Researcher: The target is a DUF1905 domain-containing protein from Actinomycetota, possibly a single domain of it: MTEDDVSESWPLLGDPHEVTGFIEPMVWGRSRYTVLRVPASLVAAAEEAATRRVAGRLEDVAVNLALTRAPVIDDTFVWAGSSLLRRLRLETGDPVTGWLAPVDPDEVPVPDDLAEALAAAGLRERWDLQPPATRRRQLVPVDGAGTAATRARRIEALLRSL

The starting design is a minibinder of 75 residues: MTFDEFFARYGGPSAADFRRELQKFVADMDPAGVAQLFKDIAELRRDDPGAYRYNKQVLYEVTRAHEAGLKAAAR

A model of the two together, with the target as the first chain:
Amino acid sequence: MTEDDVSESWPLLGDPHEVTGFIEPMVWGRSRYTVLRVPASLVAAAEEAATRRVAGRLEDVAVNLALTRAPVIDDTFVWAGSSLLRRLRLETGDPVTGWLAPVDPDEVPVPDDLAEALAAAGLRERWDLQPPATRRRQLVPVDGAGTAATRARRIEALLRSL
Amino acid sequence: MTFDEFFARYGGPSAADFRRELQKFVADMDPAGVAQLFKDIAELRRDDPGAYRYNKQVLYEVTRAHEAGLKAAAR
Repeated sequence: MTEDDVSESWPLLGDPHEVTGFIEPMVWGRSRYTVLRVPASLVAAAEEAATRRVAGRLEDVAVNLALTRAPVIDDTFVWAGSSLLRRLRLETGDPVTGWLAPVDPDEVPVPDDLAEALAAAGLRERWDLQPPATRRRQLVPVDGAGTAATRARRIEALLRSL
Repeated sequence: MTFDEFFARYGGPSAADFRRELQKFVADMDPAGVAQLFKDIAELRRDDPGAYRYNKQVLYEVTRAHEAGLKAAAR
């Protein structure tokens, strides 16, 4: 929604930076990846804040992404994998507009329904003890669910894995 | 000329004609102009997805090439 909604979930460590660009292919070795290049001003702000994690809104979707580099591409980018592209409803070659700002890499907000399920199962402490990267990775299938029924099943699977 | 006016006039069946006119349209854009163009193309995609899809390859290639030229000139 707005800058304020994102900042309630992830405290911003710097100003928002406008992001415009295309979802682009990146060929690396025998593999084809999809990426979104980010402006140098955002990269500089993230370095100043000692983080590589950025958050904001791409199109109308709140996102939290890692700044990445690779030897085959001059610019810093974020991965635009199939889960993110599905959420954005975008494909390779499509334009993206939005904004991103540096954020604390250790902040991993828990959606309300997962928070309730964790509390009901007595598993919130186990969840909190996992590294931030693990918690973000576990949230990907939940965030990517297309229906409430699928989301509920993925939350249950997540609980069983703790 | 706005992107909407440009596209209404030149978006259409001849990809070669559209490419040539788009190259002229973007030629003098600075980085702020390119940022606005990304927003205009994104809006076209939302408002008229068929027309966007028909012209998508040219929109991507020409805009990307111009953007790359601006970055090279800034070095």

How does it sit on the target?

Modeller: All structures here are computed, and every verdict on binding comes from scoring a predicted interface, not from measurement. The binder lays its third and fourth helices across the target's strands and adjoining loops. Binder F38, Y60 and T63 gather around target F22, while binder I41, A42 and Y52 cover target P95. Salt bridges surround these patches, running from binder to target: K39 to E18, R45 to D94, R46 to E59, K56 to E91 and D94, R64 to E24, K71 to D75, and R75 to D74.

Researcher: What does R75N do, at the binder's C-terminus?

Modeller: Predicted affinity is essentially unchanged. Asparagine gives up the salt bridge to target D74 and finds no lasting partner, which suggests that this terminal charge pair is worth little. The starting sequence remains the working design.

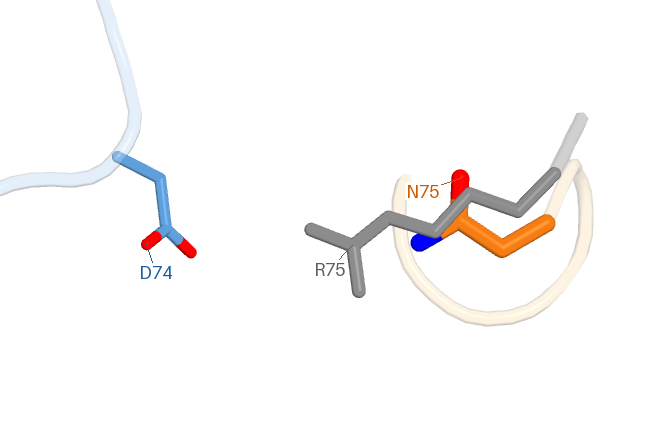
R75N is shown near target D74, with the old side chain in gray, the new one in orange and the target's residues in blue. Dashes in these pictures mark polar contacts in a single prediction; the discussion ignores those that don't recur across predictions.

Researcher: And I41W, in the third helix?

Modeller: That mutant is expected to be a weaker binder. Isoleucine rests against target P95, whereas with tryptophan the binder cannot be placed reliably. The large indole may not fit the space, and I41 stays.

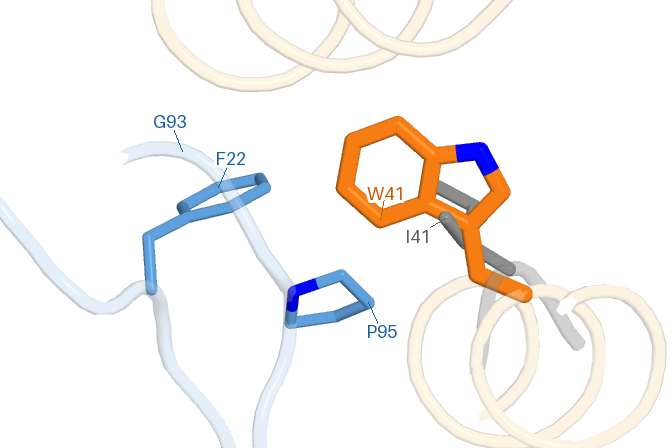
I41W is shown with target F22, G93 and P95.

Researcher: What about R46E, further along that helix?

Modeller: Predicted affinity decreases sharply, so R46 stays. The arginine pairs with target E59, and the mutation puts an acid in its place. Repulsion is a tempting explanation, but the mutant has no dependable modelled arrangement, so the cause is unresolved.

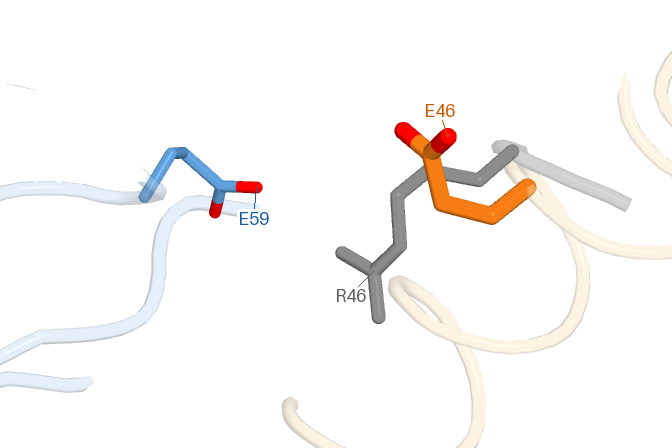
R46E is shown beside target E59.

Researcher: How does R64M fare, in the fourth helix?

Modeller: It is predicted to bind more tightly. Arginine bridges to target E24 but also sits near the positive charge of target R37. Methionine lies against target F22 and E24, so relief of repulsion and added nonpolar contact probably outweigh the lost bridge. Elsewhere, binder I41 reaches target F22 and binder R45 meets target P95, although binder K71 now comes close to R37. M64 joins the working design.

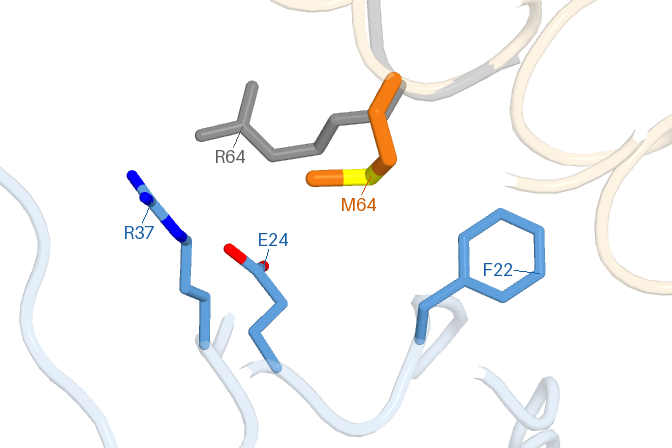
R64M is shown among target F22, E24 and R37.

Researcher: What happens with K71L, near the end of the same helix?

Modeller: The mutation is computed to be unfavorable and is dropped. Lysine forms a salt bridge with target D75 despite the nearby target R37, while leucine only grazes either one. Here the attraction seems to be worth more than the repulsion costs.

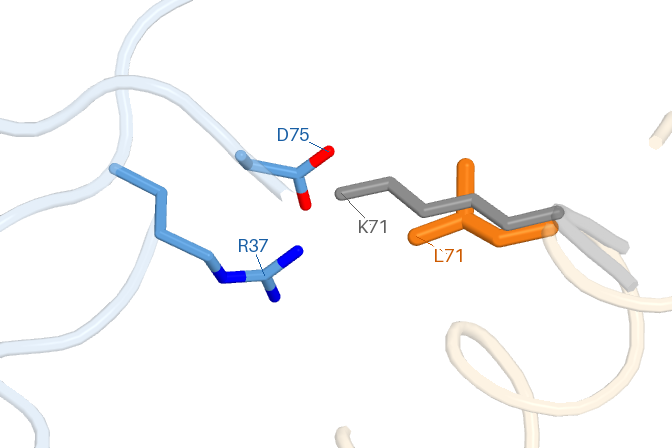
K71L is shown with target R37 and D75.

Researcher: Suppose M64Y and K71G come together?

Modeller: This mutant is far inferior by the score, and neither mutation is kept. It replaces the methionine against target F22 and E24 and removes the lysine that pairs with target D75, and no trustworthy complex emerges. Tyrosine may be too bulky, and glycine may loosen the helix, but their effects cannot be separated.

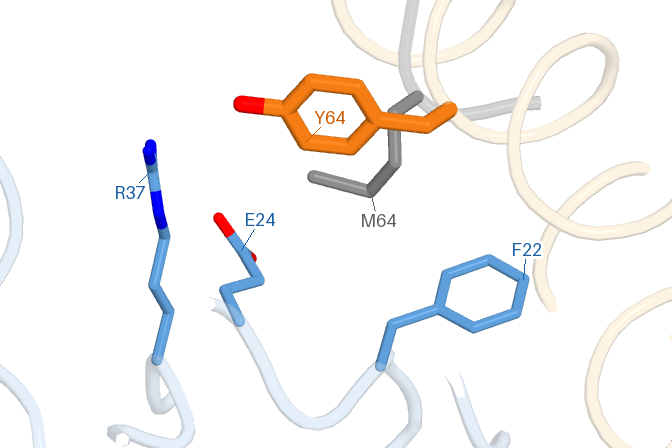
M64Y is shown with target F22, E24 and R37.

Researcher: What about L59E, earlier in the fourth helix?

Modeller: It is predicted to bind much more weakly, so L59 stays. The leucine only brushes target F22, and the mutant's placement is uncertain, so direct contacts explain little. Glutamate may bring a charge into a sheltered, nonpolar spot, or it may disturb the binder's own packing.

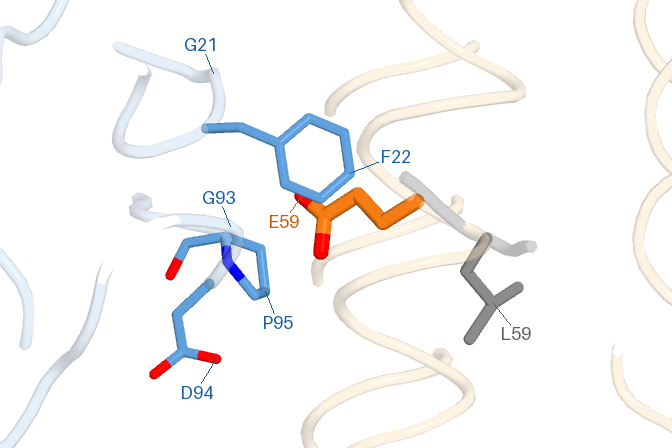
L59E, laid onto the earlier design's pose, is shown with target G21, F22, G93, D94 and P95.

Researcher: And A35P combined with R46E, both in the third helix?

Modeller: The pair is computed to be strongly unfavorable and is set aside. Proline, like alanine, hardly reaches target E18 and T20, though it could strain the helix. Binder E46 faces the like charge of target E59. Binder R45 turns toward E59 and the backbone of target P95, abandoning target D94 and the R89 backbone, and binder I41 loses target F22. Since R46E alone is costly in the starting design, it may account for much of this.

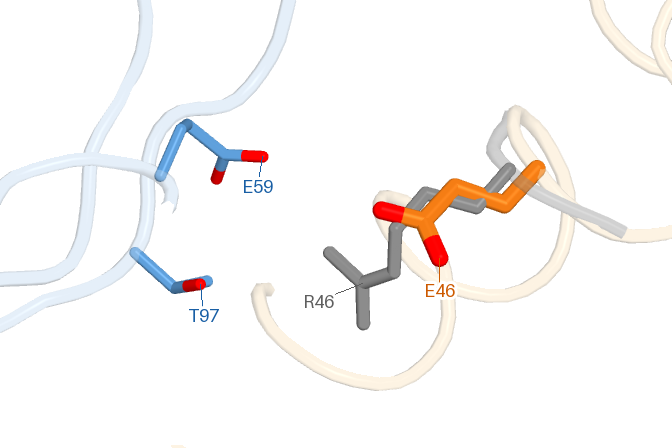
R46E is shown with target E59 and T97.

Researcher: What do E67I and G69R do together, in the fourth helix?

Modeller: Predicted affinity increases, and both enter the working design. Neither position holds on to the target before or after, so the effect appears indirect. Binder K71 gains a salt bridge to target D74, while binder I41 and R45 lose touch with target F22 and P95, respectively. Replacing glycine may steady the helix, and the more positive net charge may suit this acidic surface, but neither mutation can be credited alone.

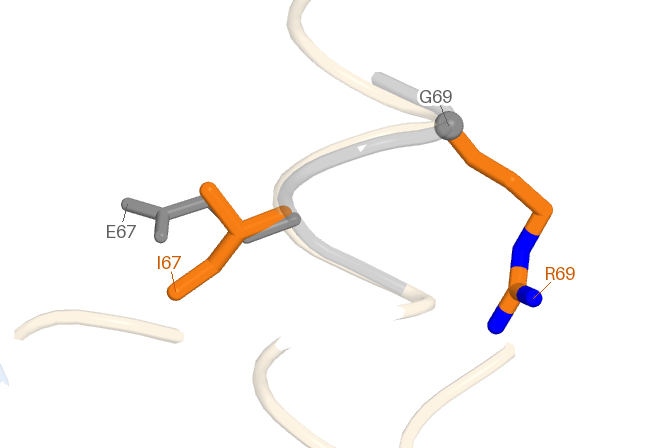
E67I and G69R are shown on the binder, with no target residue near enough to draw.

Researcher: How does K71I compare with that design?

Modeller: It is expected to be a much weaker binder. The lysine now pairs with both D74 and D75 of the target, and isoleucine engages neither. As with leucine, a nonpolar side chain apparently cannot replace a positive charge beside this acidic loop. K71 is retained.

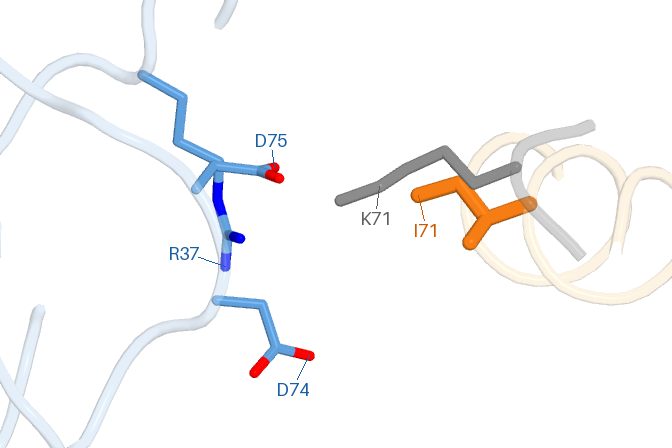
K71I is shown with target R37, D74 and D75.

Researcher: What about F38I, in the third helix?

Modeller: This mutant is superior by the score and becomes the working design. Isoleucine covers the same target residues as phenylalanine: T20, G21 and F22. Its neighbor, binder K39, now also nestles against target E18 and T20, while binder R45 loses some close contact with target D94 but keeps the salt bridge. The smaller side chain may let the helix settle more snugly on the strand.

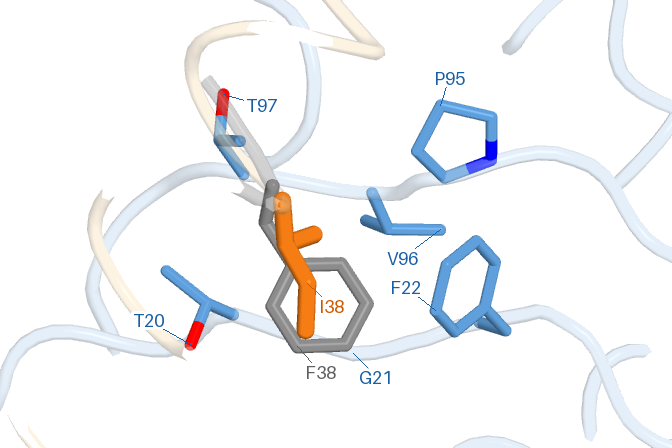
F38I is shown with target T20, G21, F22, P95, V96 and T97.

Researcher: What does R75N do in this background?

Modeller: Predicted affinity hardly moves, and the mutation is not carried forward. In this design the arginine has no persistent partner on the target, and asparagine has none either. Target D74 is paired with binder K71.

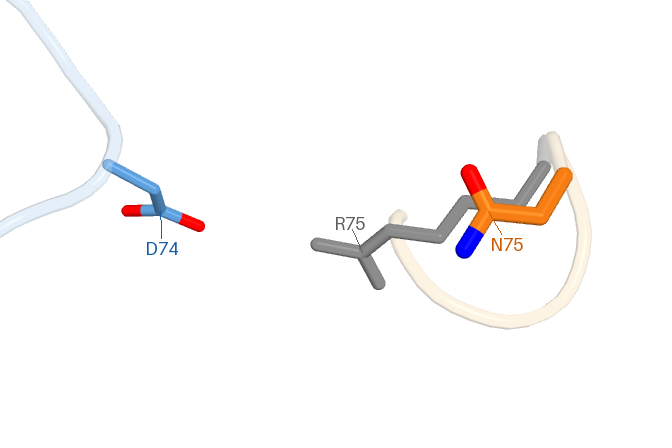
R75N is shown in this background with target D74.

Researcher: And G33Q in the third helix, with Y54R in the fourth?

Modeller: The mutant is about level by the score, so the working design stands. Neither position engages the target, with the old residues or the new. Replacing a helical glycine and adding positive charge therefore does not guarantee a predicted gain.

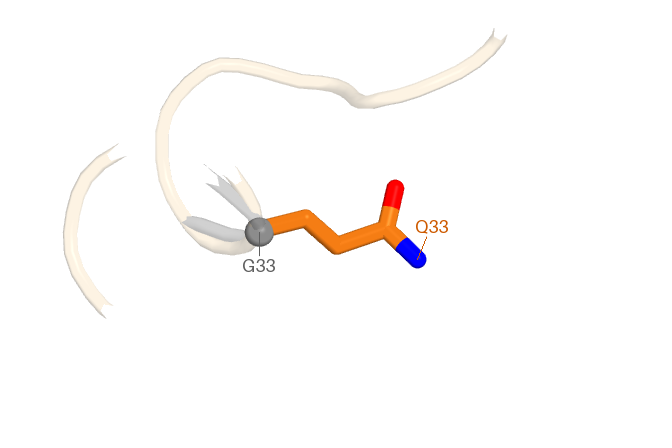
G33Q is shown on the binder, with no target residue close enough to appear.

Researcher: What happens when R46S is paired with T63W?

Modeller: Predicted affinity decreases steeply, and both are left out. Serine loses the bridge to target E59. Binder R45 again shifts to E59 and target P95, leaving target R89, L90 and D94. In the fourth helix, tryptophan touches target G21 as well as the F22 that threonine meets, but broader contact need not mean a better fit. Either mutation, or both, could be responsible.

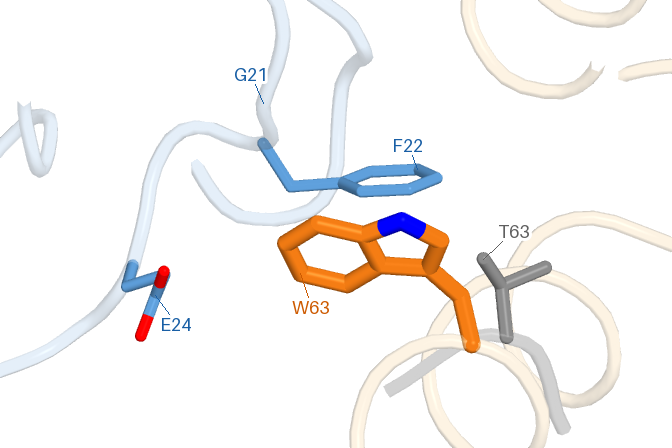
T63W is shown with target G21, F22 and E24.

Researcher: And R46D on its own?

Modeller: It is computed to be roughly neutral, and the working design keeps R46. Aspartate trades the salt bridge for a like charge near target E59. Binder R45 takes over E59 and hydrogen bonds to the backbone of target P95, releasing target D94 and R89. That might compensate, but the same shift appears in mutants that fare much worse. Charge reversal alone thus cannot explain R46E. Side-chain length or the different background may matter, and the contacts do not settle it.

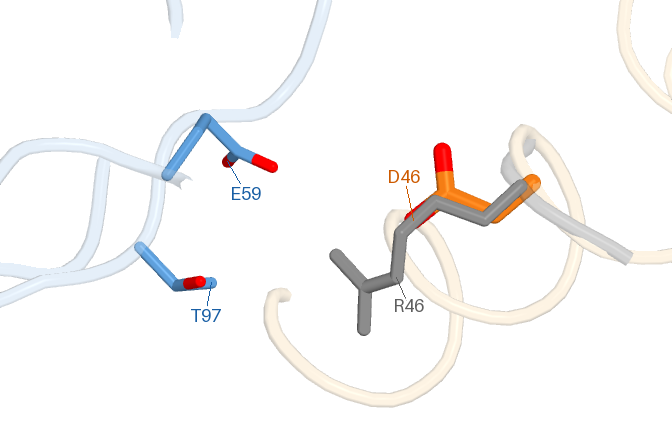
R46D is shown with target E59 and T97.

Researcher: What about R75K?

Modeller: It is predicted to bind about as tightly, and R75 stays. Lysine preserves the charge but, like the arginine, makes no lasting contact with the target. This fits a terminus that contributes little.

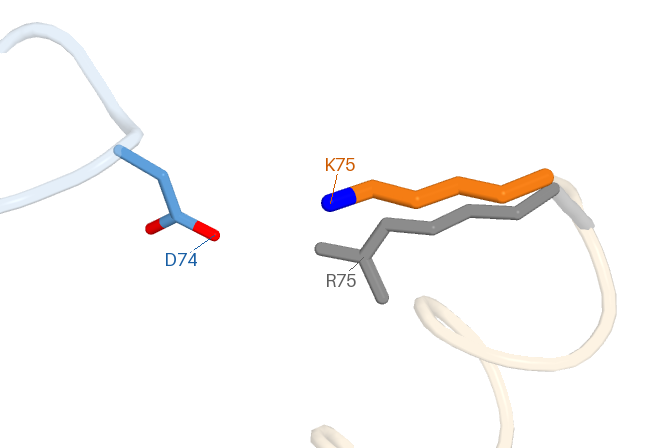
R75K is shown with target D74.

Researcher: Which design comes out best overall?

Modeller: The one carrying F38I, R64M, E67I and G69R, which has a confidently modelled interface and is expected to be a far stronger binder than the start: MTFDEFFARYGGPSAADFRRELQKFVADMDPAGVAQLIKDIAELRRDDPGAYRYNKQVLYEVTMAHIARLKAAAR

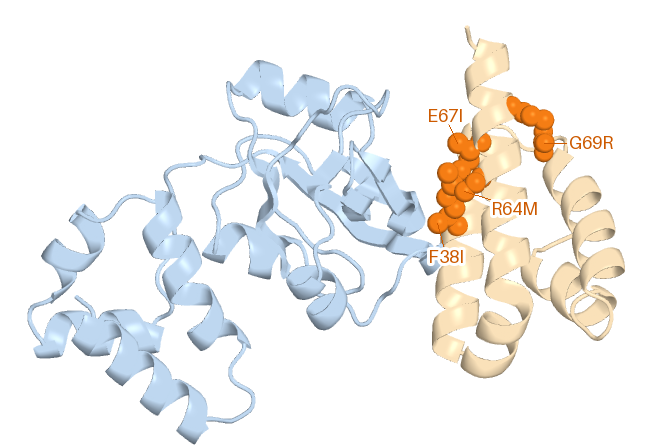
The whole final complex is shown with the target in pale blue, the binder in pale orange and the side chains that differ from the start as orange spheres.

Researcher: So what does this target want from a binder?

Modeller: The predictions favor moderately sized nonpolar side chains over the target's strands. Around target F22, isoleucine is preferred to phenylalanine at binder position 38, and methionine to arginine at 64, alongside binder Y60 and T63. Binder I41, A42 and Y52 cover target P95, and binder position 59 does much better as leucine than as glutamate.

Around that center, they favor positive side chains facing the target's acids, most clearly binder K71 beside target D74 and D75. Binder K39, R45 and K56 also form salt bridges, though no mutant tests them directly. Arginine is a sound choice at binder position 46, opposite target E59, even though aspartate is tolerated in the final background. Binder I67 and R69 help as a pair without direct contact, and position 75 accepts each residue tried.

The predictions argue against tryptophan at binder position 41, glutamate at 46 or 59, and nonpolar replacements at 71. They also disfavor M64Y with K71G, A35P with R46E, and R46S with T63W, although each mutation's share within those pairs is uncertain.